# Design review of a minibinder against a bacterial kinase

The target is a bacterial kinase, or one domain of it: MTQDEIKRICEKRFLELGANKIELQPSGKCWTLNGDFFKVTTLQSWWILEWTDNRSYASNDCFEDVDPMPYDISKTDILEQTNLLLLK

The starting minibinder is: MTPEEREESIRIGQAFLKAYLKHQKRAKREGKSPDEVAYTPEEKEIVRKQKAAHEILENDPEFMAEHGPASEYVDQAFEQQAEYERRNQ

Backbone model:
């Protein structure tokens, strides 16, 4: 999958679950749902899901849960990883 | 190398990358350089597993003749990730 495909699948799922975009300083944009903060980051070799329930950690881009994944991944596995991160 | 061995190597590499990134983020939360922060016991175990996996491959004459040291492939991938993270600070 490409960087754009990963972002599109994840963000569509975030919206479906009722998450909202927010802007934090200095880190910038991320997502929030039920008091949690999370984002998807796409790098050259890997993409990363990040999560924290601490606003200060989110604002300083030092998320507690960091899950790097390869681009050779199915849509089903992307959705599974997103659910594991966002839903309990 | 069998498909199963390849998949296991991928899983070990992903676990190591996760340990590396968690260490970096923890250092940032503590306001320290990564050199000032110890890896957790769990993270140290992942590093040990990756070292063991590399030693197995580097003792395989067929792998070494075709590919060279397995550690070179992993180090290159982590260097690319670290460079991107520094640029996106």
């Amino acid at each position: 999958m490409t960087q754009d495909e990963i972002k599109r699948i994840c963000e569509k799922r975030f919206l479906e679950l009722g998450a909202n975009k927010i802007e934090l300083q200095p880190s910038g944009k991320c997502w929030t749902l039920n008091g949690d903060f999370f984002k998807v980051t796409t790098l050259q070799s890997w993409w990363i899901l990040e999560w924290t329930d601490n606003r200060s950690y989110a604002s300083n881009d030092c998320f507690e849960d960091v899950d790097p994944m390869p681009y050779d991944i199915s849509k089903t596995d992307i959705l599974e990883q997103t659910n594991l991160l966002l839903l309990k | 190398m069998t498909p199963e061995e390849r998949e296991e190597s991928i899983r070990i590499g992903q676990a190591f990358l996760k340990a590396y990134l968690k260490h970096q983020k923890r250092a940032k939360r503590e306001g320290k350089s990564p050199d000032e922060v110890a890896y957790t016991p769990e993270e140290k175990e992942i590093v040990r597993k990756q070292k063991a996996a590399h030693e197995i491959l580097e003792n395989d004459p067929e792998f070494m003749a075709e590919h060279g040291p397995a550690s070179e492939y992993v180090d290159q991938a982590f260097e690319q990730q670290a460079e991107y993270e520094r640029r996106n600070q």

All structures and binding outcomes here are computational predictions, and none has been measured.

## Helix 1 and the surface around target W46 and P68

The first mutant carries Q14F, replacing a helix 1 glutamine that rests against target W46 and P70. Set against the starting design, it is predicted to be a stronger binder. F14 keeps both contacts and adds target P68 and M69, while binder A77 meets W46. The ring probably covers this nonpolar patch better than a polar amide does. This mutant becomes the parent sequence.

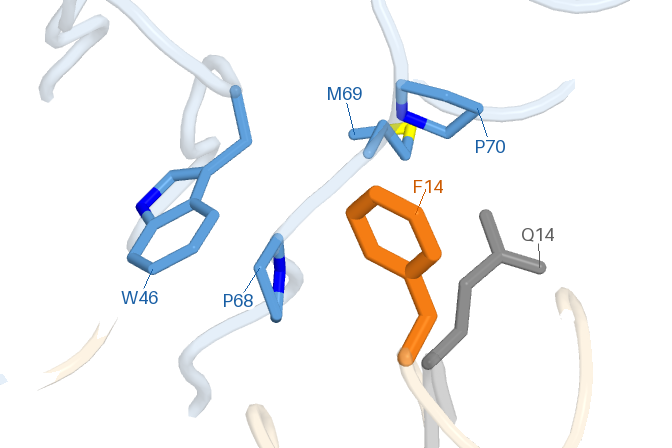
Q14F beside target W46, P68, M69 and P70, with the old side chain gray, the new one orange and target residues blue. These views use one predicted model apiece and draw its polar contacts as dashes; only those that persist from model to model count as bonds in the text.

F14A trims the ring lying across target W46, P68, M69 and P70 to a methyl group. Engineered into the parent sequence, it loosens predicted binding. A14 reaches only W46, and binder L21 loses target P68, which suggests that the patch needs a larger side chain. F14 stays.

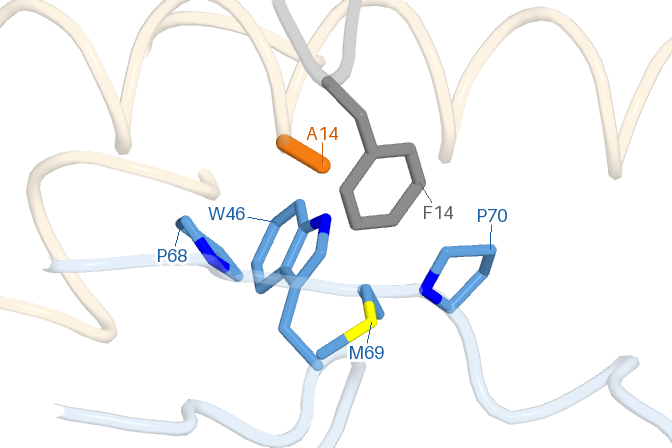
F14A with target W46, P68, M69 and P70.

K18R and L21M together replace a lysine that pairs with target D67 and leans on P68, and a leucine touching target V66 and P68. When they are introduced, the modelled complex is about as tight as before. R18 adds a salt bridge to target D65, M21 extends to target W46 and I48, and binder K25 picks up target V66. The extra contacts bring no evident benefit, and neither substitution is kept.

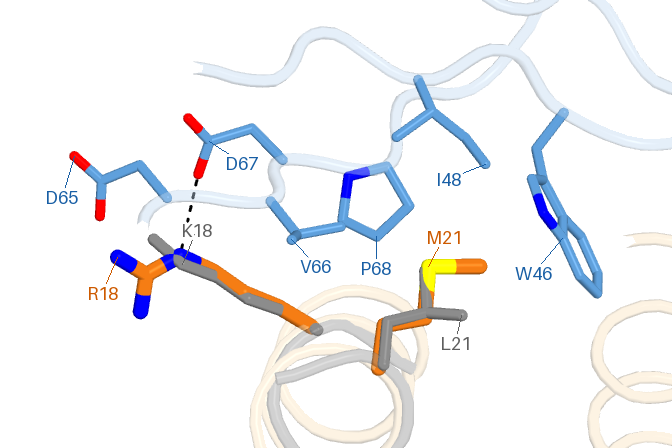
K18R and L21M among target W46, I48, D65, V66, D67 and P68.

## Helix 1 and the target loop around D61

K25V removes a lysine that forms salt bridges with target E50 and D61, hydrogen bonds to the D61 backbone and lies against C62. There is reason to expect much weaker binding. V25 retains only C62. Binder R29 gains a salt bridge with target E64 but loses its packing against C62 and its hydrogen bonds to the C62 and F63 backbone. Losing the long, charged side chain seems to unsettle its neighbor too, so K25 stays.

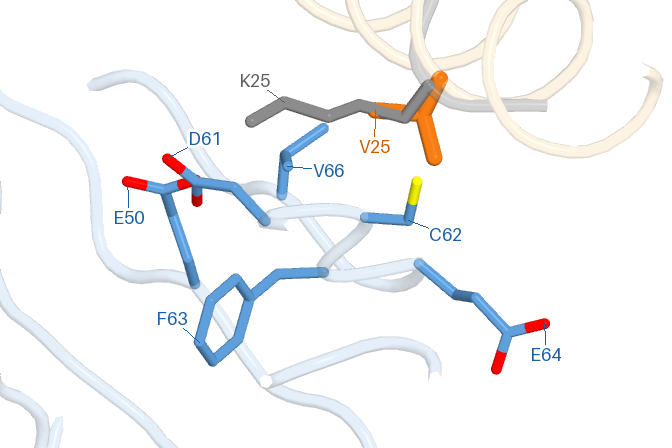
K25V with target E50, D61, C62, F63, E64 and V66.

The next mutant combines K25Y with R29D, changing that same lysine and an arginine that touches target Y57, C62 and E64 and bonds to the backbone of C62 and F63. Compared with the parent sequence, it is computed to be a far weaker binder and is dropped. It cannot be placed reliably on the target, so its contacts are unknown. Removing positive charges and adding a negative one beside an acidic surface is the likely problem.

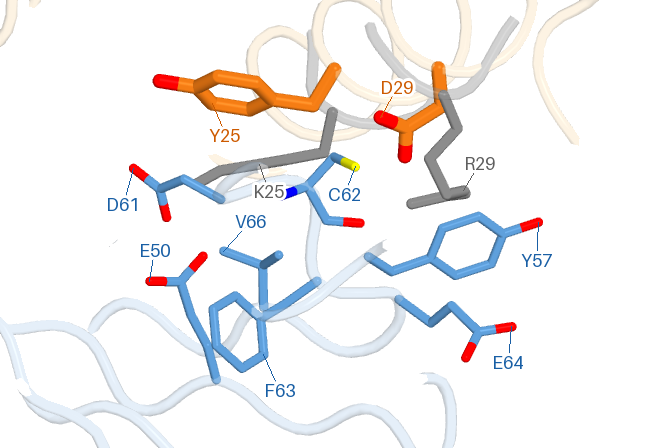
K25Y and R29D overlaid on the parent pose, near target E50, Y57, D61, C62 and E64.

F14V with K25R alters both the ring on the target's W46 patch and the lysine held by target E50 and D61. Built into the parent sequence, the pair loosens predicted binding and is not retained. V14 touches only target P68. R25 keeps target E50 and C62 and adds V66 but loses D61, while binder Q80 gains a hydrogen bond to the target S45 backbone. The losses at either substituted position could be responsible.

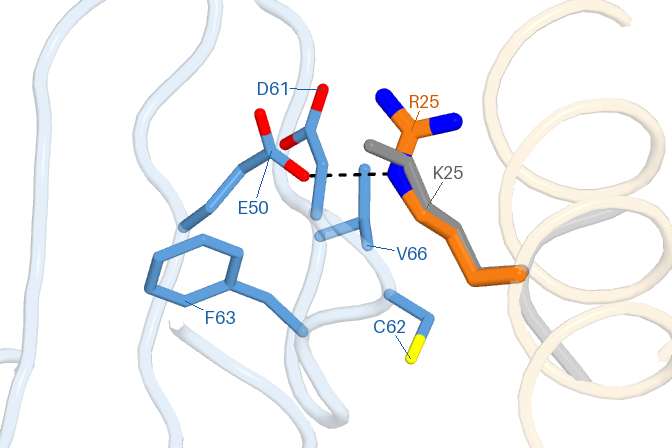
K25R with target E50, D61, C62, F63 and V66.

F14L and K28M replace the same ring and a lysine that bonds to the backbone of target N60 and touches C62. With both introduced, the modelled complex is weaker, and the parent sequence stands. L14 holds target P68, M69 and P70 but misses W46, and binder L21 loses P68. M28 stays against C62 without the hydrogen bond. Both the aromatic contact and that bond may matter, but this mutant does not separate them.

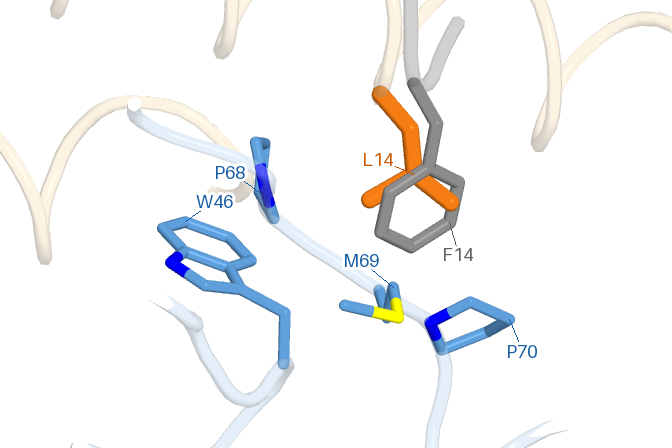
F14L with target W46, P68, M69 and P70.

## The binder helices around target W46

A77W enlarges a helix 3 alanine that touches target W46. Binding is expected to be neither stronger nor weaker. W77 still meets W46, and contacts appear between binder K25 and target V66, binder Q80 and the target S45 backbone, and binder Y84 and target I48. The site appears to accept bulk without rewarding it, and A77 stays.

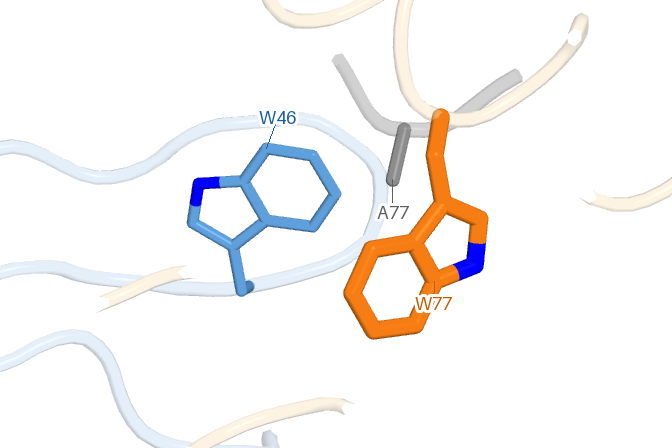
A77W beside target W46.

F14Y adds a hydroxyl to the ring over target W46, P68, M69 and P70, and comes with L57E at a helix 2 position that has no lasting target contact. Against the parent sequence, this mutant is a stronger predicted binder. Y14 covers the same residues, and E57 remains off the interface. Binder Y73 takes over from A77 against target W46, while binder Q80 and Y84 lose contacts with target S45 and T41, respectively. These shifts do not clearly explain the gain, and neither substitution can be credited alone. Both enter the parent sequence.

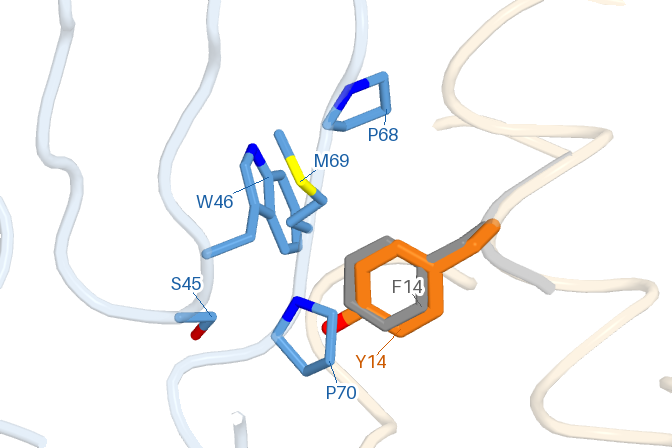
F14Y with target S45, W46, P68, M69 and P70.

L17F and L21I change two helix 1 leucines, the first touching target W46 and P68, the second V66 and P68. Engineered in together, they greatly loosen computed binding. F17 adds target L43 and I48, but I21 loses P68, binder Y14 loses target P68 and M69, and binder Y73 leaves W46. Added bulk at 17 or altered branching at 21 may disturb the surrounding fit. Both leucines stay.

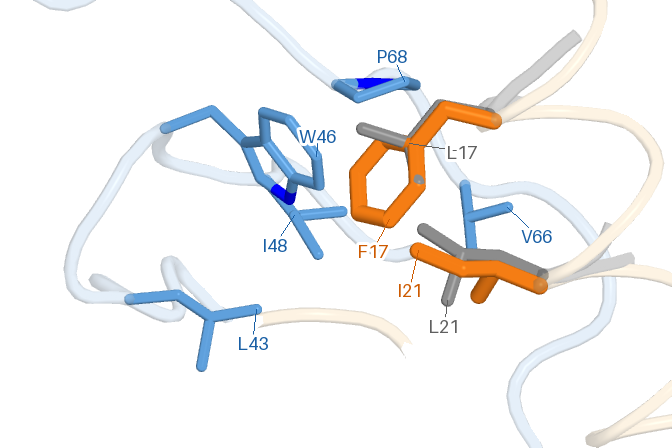
L17F and L21I among target L43, W46, I48, V66 and P68.

## Helix 1 along target C62 to P68

R29F replaces the arginine that lies against target Y57, C62 and E64 and bonds to the C62 and F63 backbone. When it is introduced, the predicted complex is far weaker, with no dependable binding geometry. A phenyl ring offers neither hydrogen bond donors nor positive charge, which plausibly explains the loss. R29 is kept.

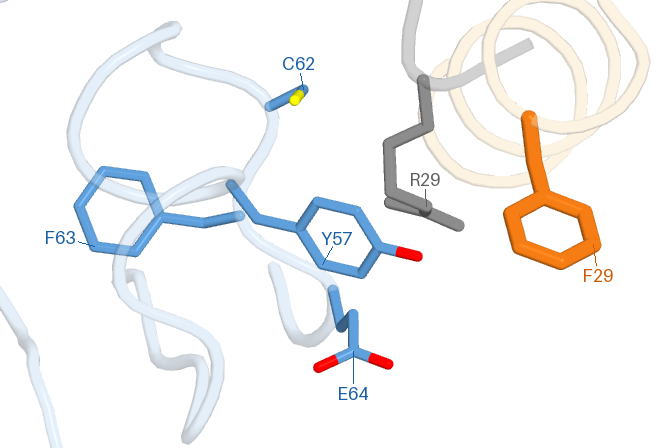
R29F overlaid on the parent pose, with target Y57, C62, F63 and E64.

L17E and K18D put acids in place of the leucine on target W46 and P68 and the lysine paired with target D67. There is reason to expect far weaker binding, and the pair is discarded. The prediction settles on no clear arrangement. E17 would presumably bury a charge against nonpolar residues, while D18 would face the like charge of D67.

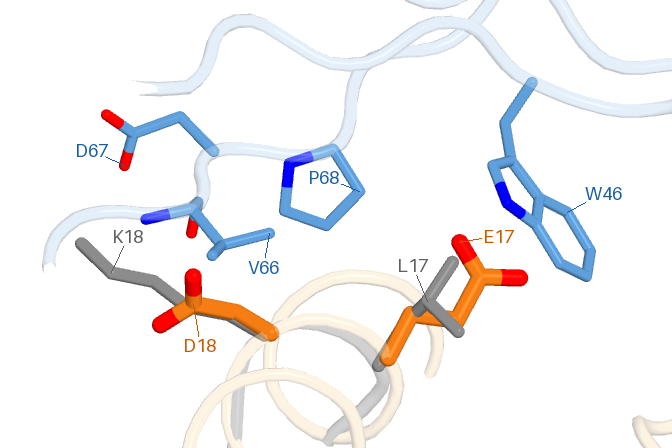
L17E and K18D overlaid on the parent pose, with target W46, V66, D67 and P68.

## Helices 2 and 3 at the interface edge

A70W enlarges another helix 3 alanine in contact with target W46. Set against the parent sequence, the mutant is predicted to be a weaker binder and is not adopted. W70 makes no consistent target contact, although binder A77 regains W46. The indole may not fit where the methyl group sits.

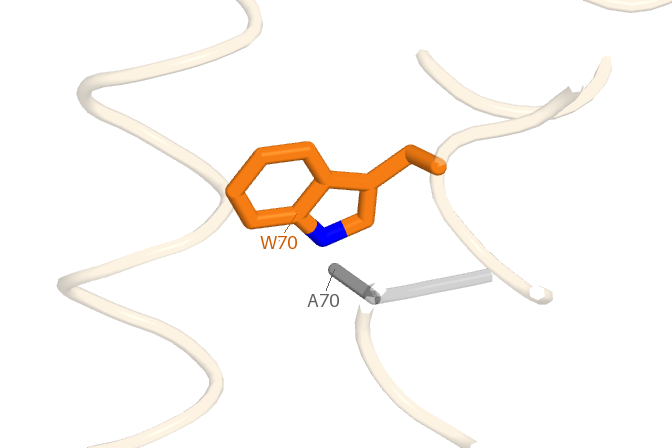
A70W, with the parent binder overlaid on the mutant's pose.

The next mutant pairs A70W, again replacing the alanine on target W46, with K44M at a helix 2 lysine that has no regular target contact. Together they tighten predicted binding, and both join the parent sequence. M44 stays off the interface, and W70 only grazes W46. Comparison with A70W alone points to K44M as the difference, at least when W70 is present. The contacts do not explain why, though an effect on the binder's own packing is possible.

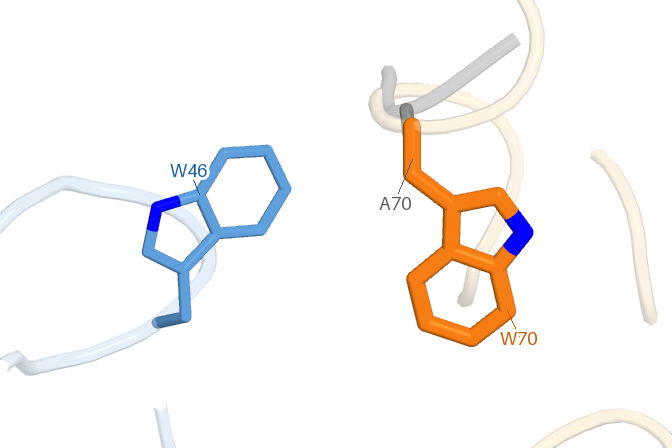
A70W in the mutant with K44M, beside target W46.

## The lysines of helix 1

K25D reverses the charge that pairs with target E50 and D61. When it is introduced, the computed complex is much weaker, and no trustworthy placement emerges. Aspartate is probably both too short for the lysine's contacts and repelled by its partners. The parent sequence keeps K25.

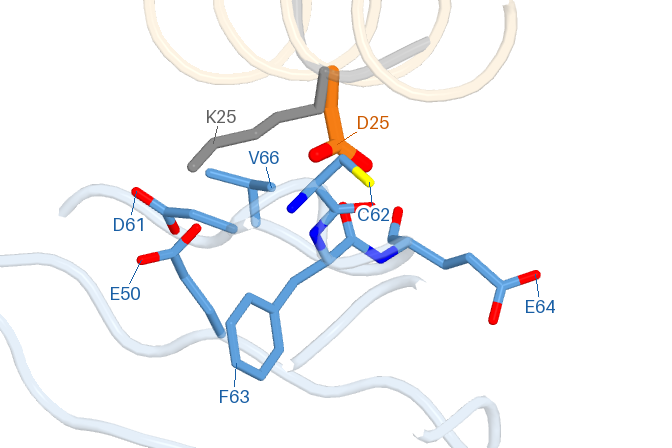
K25D overlaid on the parent pose, near target E50, D61, C62 and E64.

K18M and K28F replace the lysine at target D67 and P68 and the lysine at target N60 and C62. They are expected to make binding far weaker, and neither is kept. The binder's position is too uncertain to assign contacts. Losing the D67 salt bridge, the N60 backbone hydrogen bond or both is a reasonable explanation.

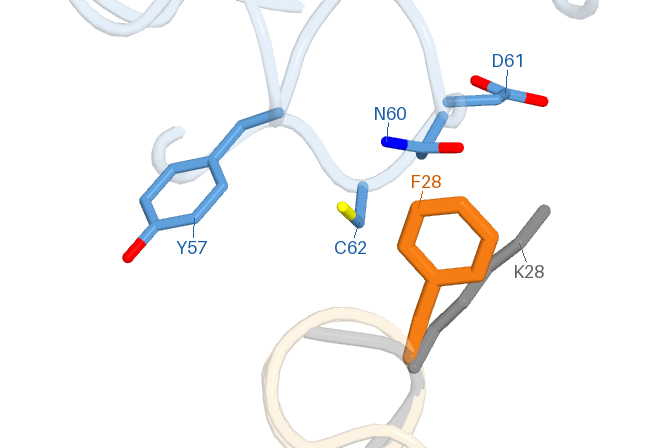
K28F overlaid on the parent pose, with target Y57, N60, D61 and C62.

## The interface as a whole

The best design carries Q14Y, K44M, L57E and A70W, and is predicted to bind far more strongly than the start, with a confidently modelled interface: MTPEEREESIRIGYAFLKAYLKHQKRAKREGKSPDEVAYTPEEMEIVRKQKAAHEIEENDPEFMAEHGPWSEYVDQAFEQQAEYERRNQ

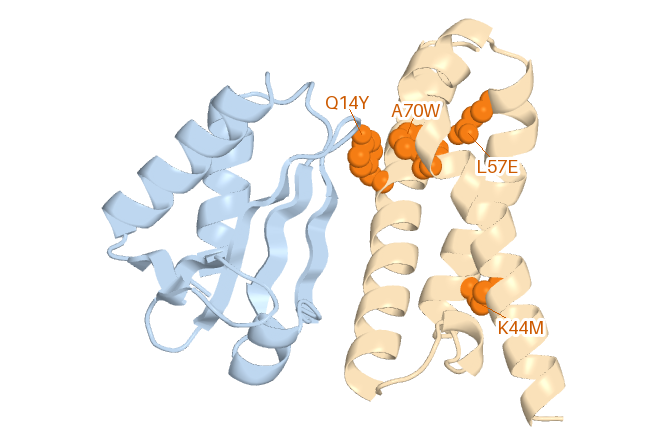
The final complex, with the target pale blue, the binder pale orange and side chains that differ from the start as orange spheres.

The predictions favor a binder helix that is nonpolar where it crosses target W46 and P68 and positively charged where it meets the target's acids. Binder position 14 does best with an aromatic ring spanning target W46, P68, M69 and P70. Leucines suit binder positions 17 and 21, and a basic residue at 18 pairs with target D67, with R18 and M21 tolerated together.

At the target loop, the predictions favor binder K25 against E50 and D61, and binder R29 bonding to the backbone of C62 and F63. Single substitutions at either position are very costly. Binder K28, which bonds to the target N60 backbone, also seems worth keeping, though it is changed only in double mutants.

The changes to avoid are acidic or nonpolar replacements for these basic residues, small side chains at 14, and the combination of L17F with L21I. Extra bulk on helix 3 brings no predicted gain by itself. Helix 2 substitutions feature in two of the improved mutants without steadily touching the target, so they are best judged in the combinations where they appear.